# Nanobody substitutions against a peptidase M15A domain

The site on this peptidase M15A C-terminal domain-containing protein from Actinomycetota mixes several kinds of chemistry. Hydrophobic side chains lie beside glycine-containing loops that offer mostly backbone, and a neighboring helix carries both acidic and basic residues. A binder has to cover the nonpolar surface while accommodating the polar groups around it.

Target sequence: MINIYPGGRDDIAKDKVDVRVLATISYLRETFGQVTVSCLISGHRLYARPGVVSAHIYGHAVDIAGLGNTSITGHQQPGGLTEAAVRDILLLPGEVMPKQVISLLGLGGPSFPLANHYDHIHIGW

Starting nanobody: QVQLVESGGGSAQPGGSLRLSCAVSGSISSIFHIGWFRQAPGKQRELVARIKRIGGIINYADSVKGRFTISRDNGWNTVYLQSNSLKPEDSAVYYCNVLTKDRSTRKWDSYWGQGTQVTVSS

The two are predicted to dock like this:
């Protein structure tokens, strides 16, 4: 099951979302059974930071708020669900490998921590 | 619903070997992955190696690749870490960890052993 807010479902229906984003969402759903998408394109602000257009706007990012029936909030401890998910993302082939996997965890490569990612995993290309 | 008991820790010389064991009991079928983490003083607990029950995919930390080998028995009752070519940097408390998914509630849980000390002399 993939739980996506209405705007995000519309983004996918209009073919606005990069195939690597869709493949990664499907991979997480197959591995963890359920995925909750809190952000794709619709509803995101234009700039990630001053002068930097958000990868979400180009359909090159996704925010994951839940895996299985478990929220990312409060579940980013070592050995837990979020760590397992980030490690599985880092196993993706180079053609699909994200440029950014942002959470509270810094597991190397694309995975680095930002404090405002307490409630989701940001995956960007 | 899973219990973990580590053994096999101790002291080693540089270049030596230790074999860590994790006895696993309880709901084996709920295991998603099992693995070894370690924690040195003043550092965060880090993954050393894990093995996924379905598909058998293994991950190693870069710092141990080629030196450490994770393995398990056929029943998933014991998981091993063969730690070869030990370095002083490998000194840490080693913890067995299991991540489970309950098939009926679909709840994810994580369980830890008590830890076993590995000390490699400098």
């Amino acid at each position: 099951m993939i739980n996506i807010y209405p705007g995000g479902r519309d983004d996918i229906a209009k073919d606005k979302v990069d195939v690597r984003v869709l493949a990664t969402i499907s991979y997480l759903r197959e591995t963890f059974g359920q995925v909750t998408v809190s952000c794709l394109i619709s509803g995101h602000r234009l700039y990630a930071r001053p002068g930097v257009v958000s990868a979400h706007i180009y359909g090159h990012a996704v925010d994951i708020a839940g895996l299985g029936n478990t929220s990312i909030t409060g579940h980013q401890q070592p050995g837990g669900l979020t760590e397992a998910a980030v490690r599985d993302i880092l196993l993706l082939p180079g053609e699909v490998m994200p440029k950014q996997v942002i959470s509270l965890l810094g597991l190397g490569g694309p995975s680095f921590p930002l404090a405002n990612h307490y409630d989701h995993i940001h995956i960007g290309w | 619903q899973v219990q973990l008991v580590e053994s096999g820790g101790g002291s080693a010389q540089p270049g030596g070997s230790l074999r860590l064991s994790c006895a696993v009991s309880g709901s084996i079928s709920s295991i998603f992955h099992i693995g070894w983490f370690r924690q040195a003083p003043g550092k965060q607990r880090e993954l050393v190696a894990r093995i996924k029950r379905i598909g058998g995919i293994i991950n190693y930390a870069d710092s141990v690749k080629g030196r450490f080998t994770i393995s398990r028995d056929n029943g998933w009752n014991t998981v091993y870490l063969q730690s070869n070519s030990l370095k002083p940097e490998d000194s840490a408390v080693y913890y067995c960890n299991v991540l489970t998914k309950d098939r009926s509630t679909r709840k994810w849980d994580s369980y830890w052993g008590q830890g076993t000390q590995v000390t490699v002399s400098s």

Residues are numbered sequentially along each chain, not by an antibody scheme. Every structure and binding outcome below comes from computation, and none from experiment.

In the starting model, the nanobody's CDR3 lies against target Phe32, Asn69 and the stretch from Gly79 to Leu81. Framework residues Phe37 and Trp112 cover target Pro78 and Gly79, while Arg50 and Lys52 of CDR2 pair with target Asp88. Each design carries one substitution and is compared with the baseline, the best design up to that point.

## CDR2 and the C-terminal part of CDR3

With I54R, in CDR2, computed binding goes up. Neither the isoleucine nor the arginine holds a steady contact with the target in this comparison. Elsewhere, binder Lys52 gains packing against target Asp88, and binder Ser110 loses its hydrogen bond to the backbone of target Gly79. Arginine generally suits a solvent-exposed position better than isoleucine does, but the contacts do not explain the gain. I54R enters the baseline.

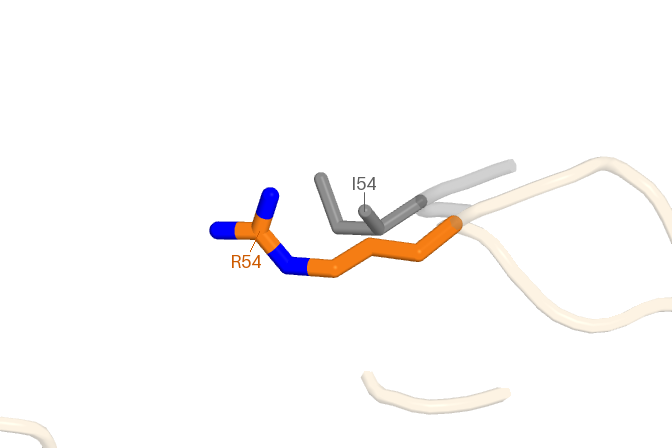
The I54R site, with the old side chain in gray and the new one in orange; target residues, blue in these close-ups, are too distant to appear here. The close-ups each come from a single predicted structure, whose polar contacts are dashed; some don't hold up in repeat predictions, and the text doesn't count them.

W108D, in CDR3, is predicted to be strongly deleterious. In the baseline, binder Trp108 rests on target Phe32, Thr70 and Leu81, and its backbone forms a hydrogen bond with Thr70. The aspartate variant has no reliable bound arrangement. A short, charged side chain probably leaves this largely nonpolar patch uncovered and is costly to remove from water. Trp108 stays.

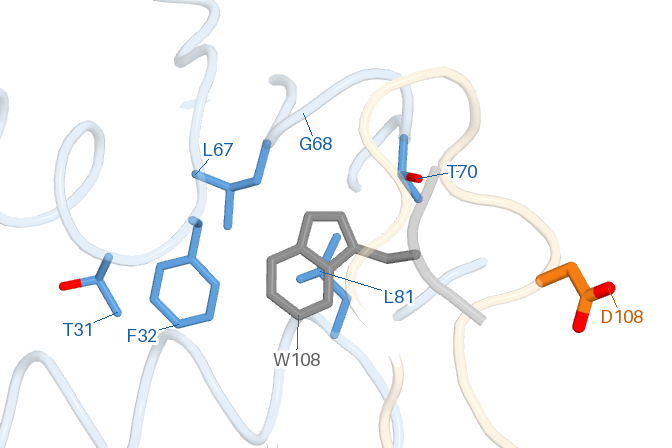
W108D overlaid on the baseline pose, near target Phe32, Leu67, Thr70 and Leu81.

The modelled interface deteriorates sharply with R50L, in CDR2. Binder Arg50 forms a salt bridge with target Asp88, whereas the leucine variant cannot be placed on the target with confidence. Leucine lacks the charge, reach and hydrogen-bond donors of arginine, any of which may matter beside this polar helix face. The baseline keeps Arg50.

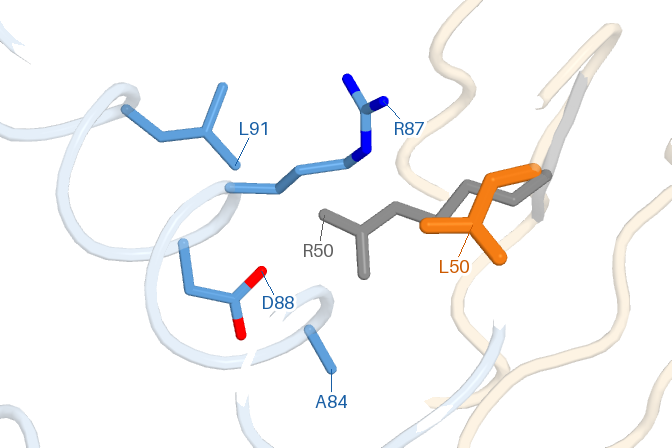
R50L superimposed on the baseline pose, with target Ala84, Arg87, Asp88 and Leu91.

S110R, in CDR3, underperforms by a wide margin in silico and is discarded. Binder Ser110 only grazes target Gly79 and Gly80 in the baseline, yet with arginine there the model finds no dependable complex. One reading is that serine sits close to the target backbone, where a long, charged side chain has too little room.

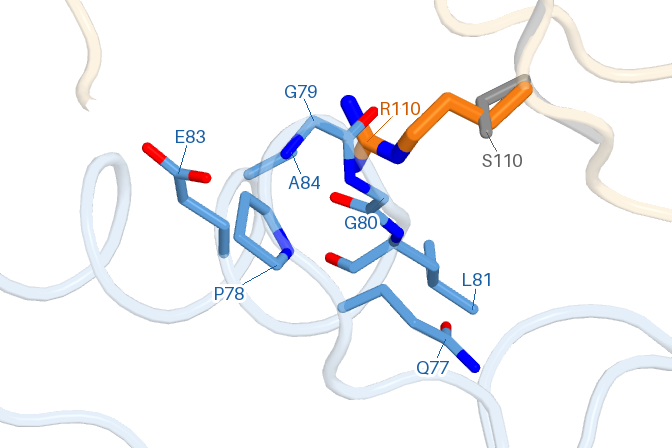
S110R placed on the baseline pose, beside the target loop from Gln77 to Leu81.

W108Y is computed to be favorable. Binder Tyr108 retains the packing on target Phe32, Thr70 and Leu81, along with the backbone hydrogen bond to Thr70. It also reaches target Leu67 and Gly68 and forms a hydrogen bond with the backbone of target Phe32, although binder Lys52 loses its packing on target Asp88. Taken with the aspartate result, this suggests that the patch suits an aromatic ring, and that tyrosine adds a useful polar group at the ring's tip. The baseline becomes I54R/W108Y.

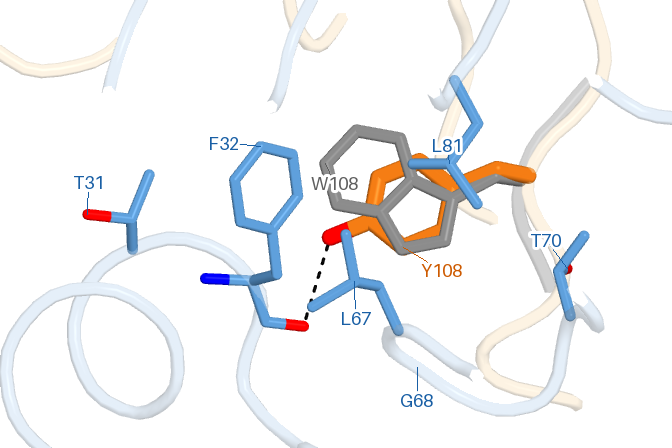
W108Y among target Thr31, Phe32, Leu67, Gly68, Thr70 and Leu81.

## Along the CDR3 loop

K101L is predicted to be neutral. Binder Lys101 donates a hydrogen bond to the backbone of target Phe32, and leucine makes no lasting contact in its place. The bond appears to add little, perhaps because a flexible lysine is nearly as well satisfied by water. The substitution is not carried forward.

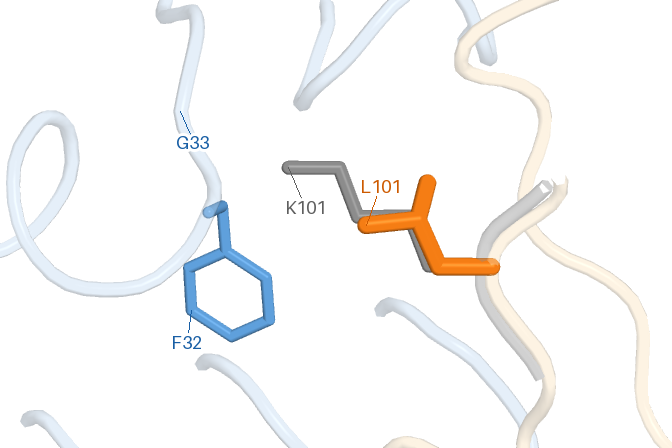
K101L next to target Phe32 and Gly33.

Computed binding is essentially unchanged by R106N. The hydrogen bond from binder Arg106 to target Gln34 disappears, but the backbone-to-backbone hydrogen bond with target Asn69 survives. The main chain may therefore be the more useful part of this residue, and asparagine supplies it equally well. With nothing gained, Arg106 remains.

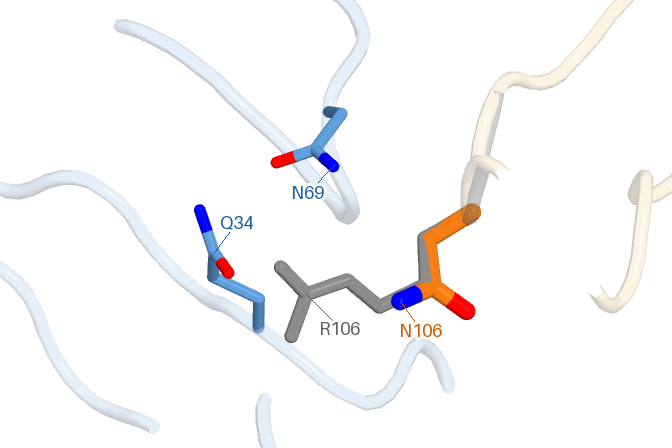
R106N with target Gln34 and Asn69.

With S110N, computed binding goes down steeply. The light contact of binder Ser110 with target Gly79 and Gly80 gives way to a complex too uncertain to interpret. Asparagine is uncharged and only modestly larger than serine, so charge cannot account for both results at this position. Limited space, or a specific need for the serine hydroxyl, would fit both. Ser110 is retained.

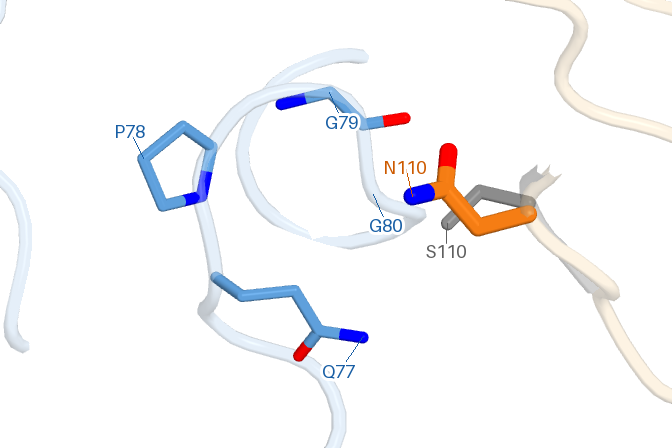
S110N overlaid on the baseline pose, with target Gln77, Pro78, Gly79 and Gly80.

L99A is computed to be highly unfavorable and is set aside. Binder Leu99 packs against target Gly80 and Leu81, and the alanine variant settles into no credible binding position. Trimming the side chain to a methyl group probably opens a gap over Leu81, the same target residue that binder Tyr108 helps to cover.

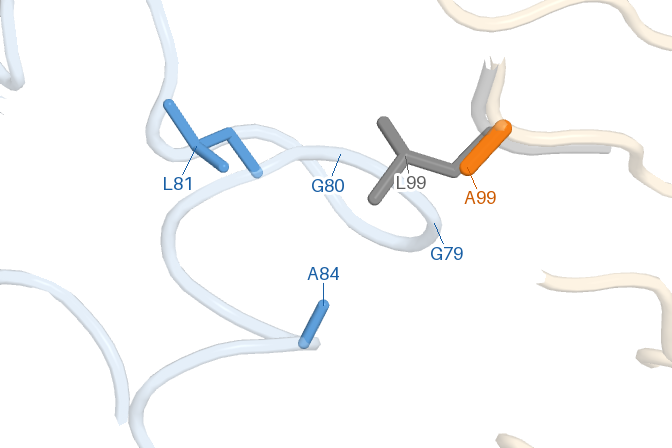
L99A superimposed on the baseline pose, facing target Gly79, Gly80, Leu81 and Ala84.

## The CDR2 side and the base of CDR3

I57L, in CDR2, performs on a par with the baseline in silico. Binder Ile57 has no persistent target contact, and leucine just brushes target Leu91. Elsewhere, binder Asn97 gains a hydrogen bond to the backbone of target Gly79. Exchanging these isomers at the edge of the interface probably buries too little extra surface to matter, and the baseline is unchanged.

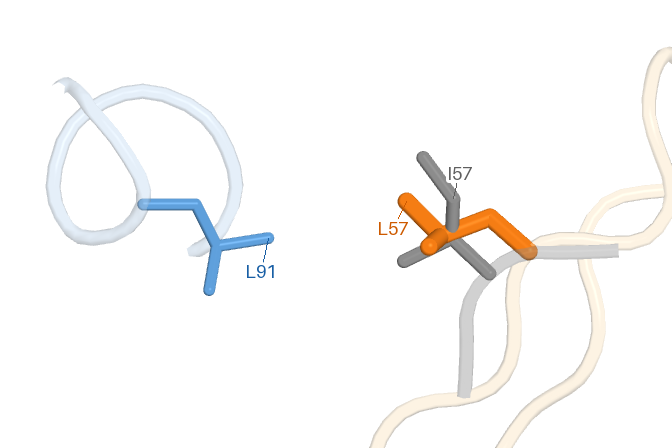
I57L near target Leu91.

L99P is predicted to be severely deleterious. The nanobody adopts a different pose, in which binder Pro99 contacts target Tyr58 instead of the Gly80 and Leu81 that leucine covers. Like alanine, proline lacks leucine's reach, so loss of that hydrophobic packing could explain both outcomes. Proline also removes a backbone NH and may distort the base of CDR3. Leu99 stays.

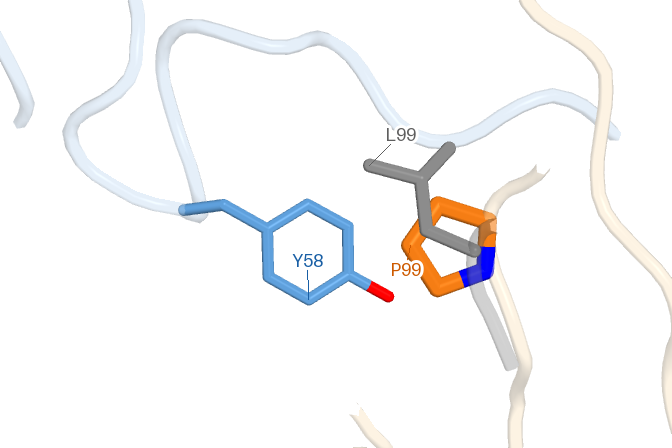
L99P with target Tyr58, the earlier nanobody laid onto the variant's pose.

The modelled interface holds about level with K52E, in CDR2. The salt bridge from binder Lys52 to target Asp88 is replaced by a close approach of like charges. Binder Arg50 also loses its salt bridge to Asp88 and lies near the similarly charged target Arg87. These changes look unfavorable, and the contacts do not explain why they are tolerated. They also caution against attributing the R50L result to its lost salt bridge alone. K52E is not adopted.

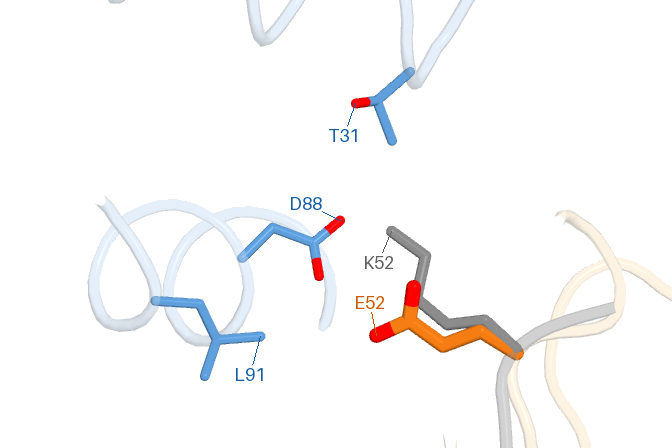
K52E with target Thr31, Asp88 and Leu91.

For K52Q, the predicted effect is negligible. Binder Gln52 forms a hydrogen bond with target Asp88 in place of the salt bridge. Because positive, negative and neutral side chains all fare similarly, the charge at position 52 seems to contribute little, possibly because water screens it. The baseline keeps lysine.

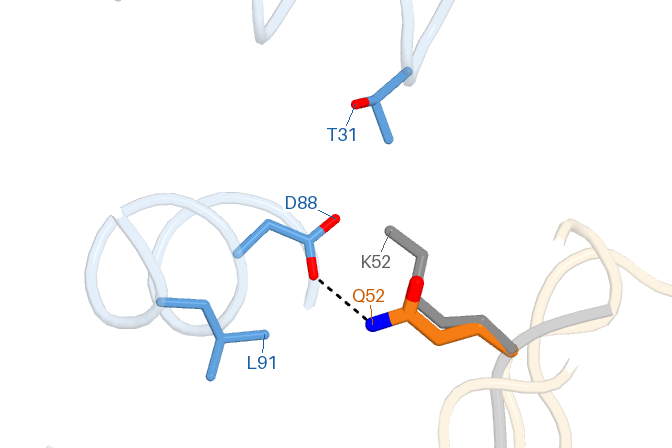
K52Q beside target Thr31, Asp88 and Leu91.

N97D, at the base of CDR3, makes the modelled interface deteriorate drastically. Binder Asn97 packs on target Gly79, and the aspartate variant yields no trustworthy pose. The two side chains are almost the same size, which points to chemistry as the cause. Aspartate gives up the amide donor and would place a negative charge against a stretch of target backbone that is unlikely to compensate for it. Asn97 is retained.

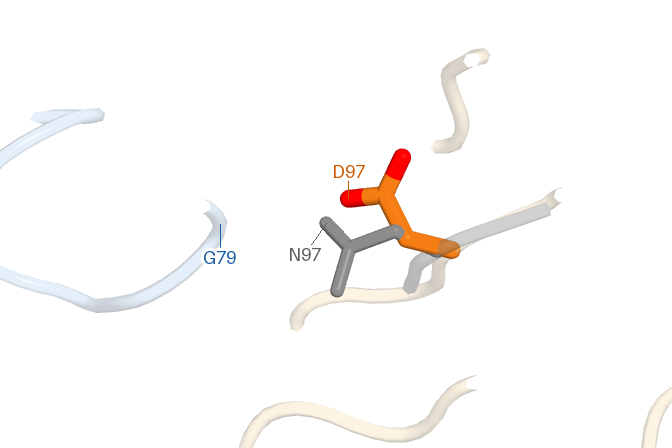
N97D laid onto the baseline pose, next to target Gly79.

## CDR1 and the CDR2 rim

R54Y leaves computed binding about where it is. In the current baseline, binder Arg54 forms a hydrogen bond with the backbone of target Glu30, a contact absent when the arginine first appears. Tyrosine makes no steady contact, and binder Arg50 comes close to the like charge of target Arg87. The Glu30 bond thus appears dispensable, and the advantage over isoleucine remains unexplained. Arg54 stays in the baseline.

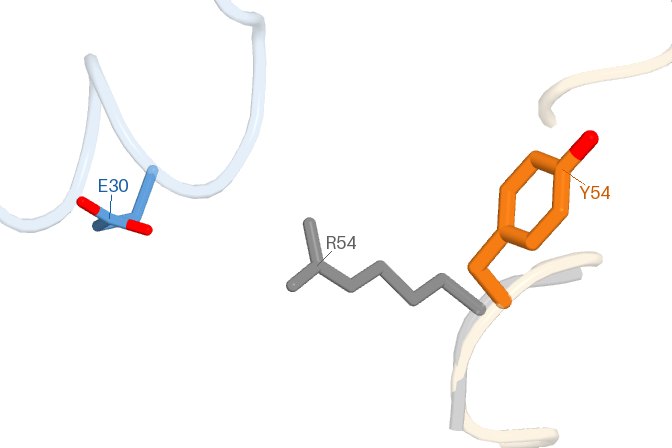
R54Y near target Glu30.

H33Q, in CDR1, outperforms the baseline in silico. Binder His33 packs on target Ala84, whereas glutamine makes only marginal contact with it. The added contacts lie elsewhere: binder Lys52 again packs on target Asp88, and binder Ser110 recovers its hydrogen bond to the backbone of target Gly79. Replacing a rigid ring with a flexible amide may let the neighboring residues settle more closely onto the target. The baseline becomes H33Q/I54R/W108Y.

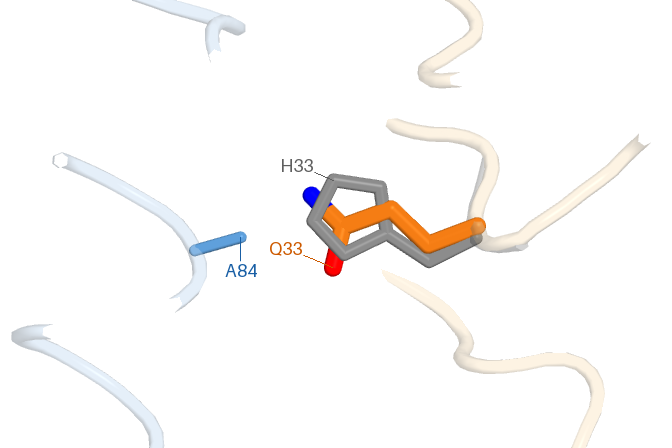
H33Q opposite target Ala84.

N59F, in CDR2, is computed to be neither favorable nor unfavorable. Binder Asn59 is in faint contact with target Leu91, while phenylalanine packs on target Arg87. At the same time, binder Lys52 loses its packing on target Asp88. An aromatic ring can lie well against arginine, but any benefit here may be small or offset by that loss. The substitution is not kept.

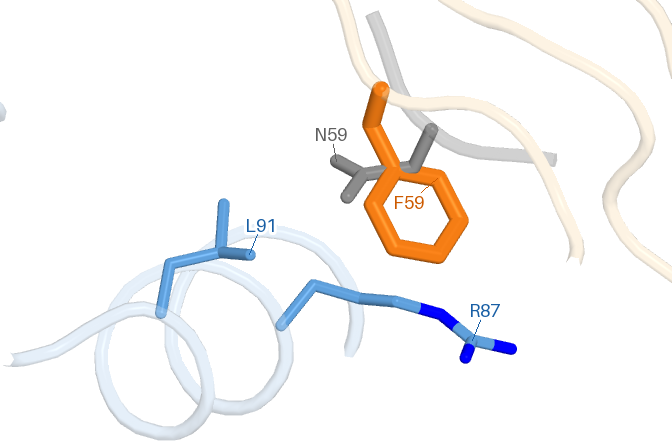
N59F with target Arg87 and Leu91.

## The interface as a whole

The best design is H33Q/I54R/W108Y. It far outperforms the starting nanobody in silico, and its interface is predicted with confidence.

Final nanobody: QVQLVESGGGSAQPGGSLRLSCAVSGSISSIFQIGWFRQAPGKQRELVARIKRRGGIINYADSVKGRFTISRDNGWNTVYLQSNSLKPEDSAVYYCNVLTKDRSTRKYDSYWGQGTQVTVSS

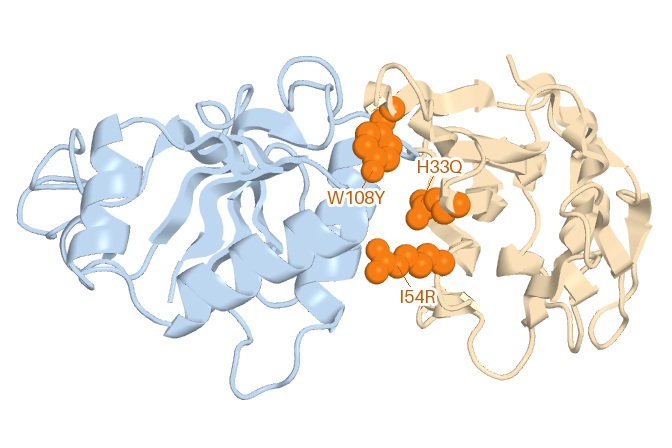
The final complex, with the target in pale blue, the nanobody in pale orange and the side chains changed by H33Q/I54R/W108Y as orange spheres.

The predictions favor a binder that covers target Phe32 and Leu81 with nonpolar side chains and fits closely against the Pro78 to Gly80 loop. Binder position 108 does best with an aromatic ring, particularly tyrosine, which also forms a hydrogen bond with the target backbone. Position 99 favors the hydrophobic reach of leucine. Facing target Gly79, the preferred residues are a small serine at 110 and an uncharged asparagine at 97. Framework Phe37 and Trp112 also cover this loop, although their importance is untested.

Along the target helix, the predictions favor arginine at binder position 50, opposite Asp88, and glutamine over histidine at 33, opposite Ala84. Arginine at 54 is preferred to isoleucine, with tyrosine about as good. Binder positions 52, 57, 59, 101 and 106 tolerate the substitutions tried, so a modelled hydrogen bond or salt bridge does not by itself mark a residue as essential. The changes predicted to be most harmful are aspartate at 97 or 108, alanine or proline at 99, leucine at 50, and the larger asparagine or arginine at 110.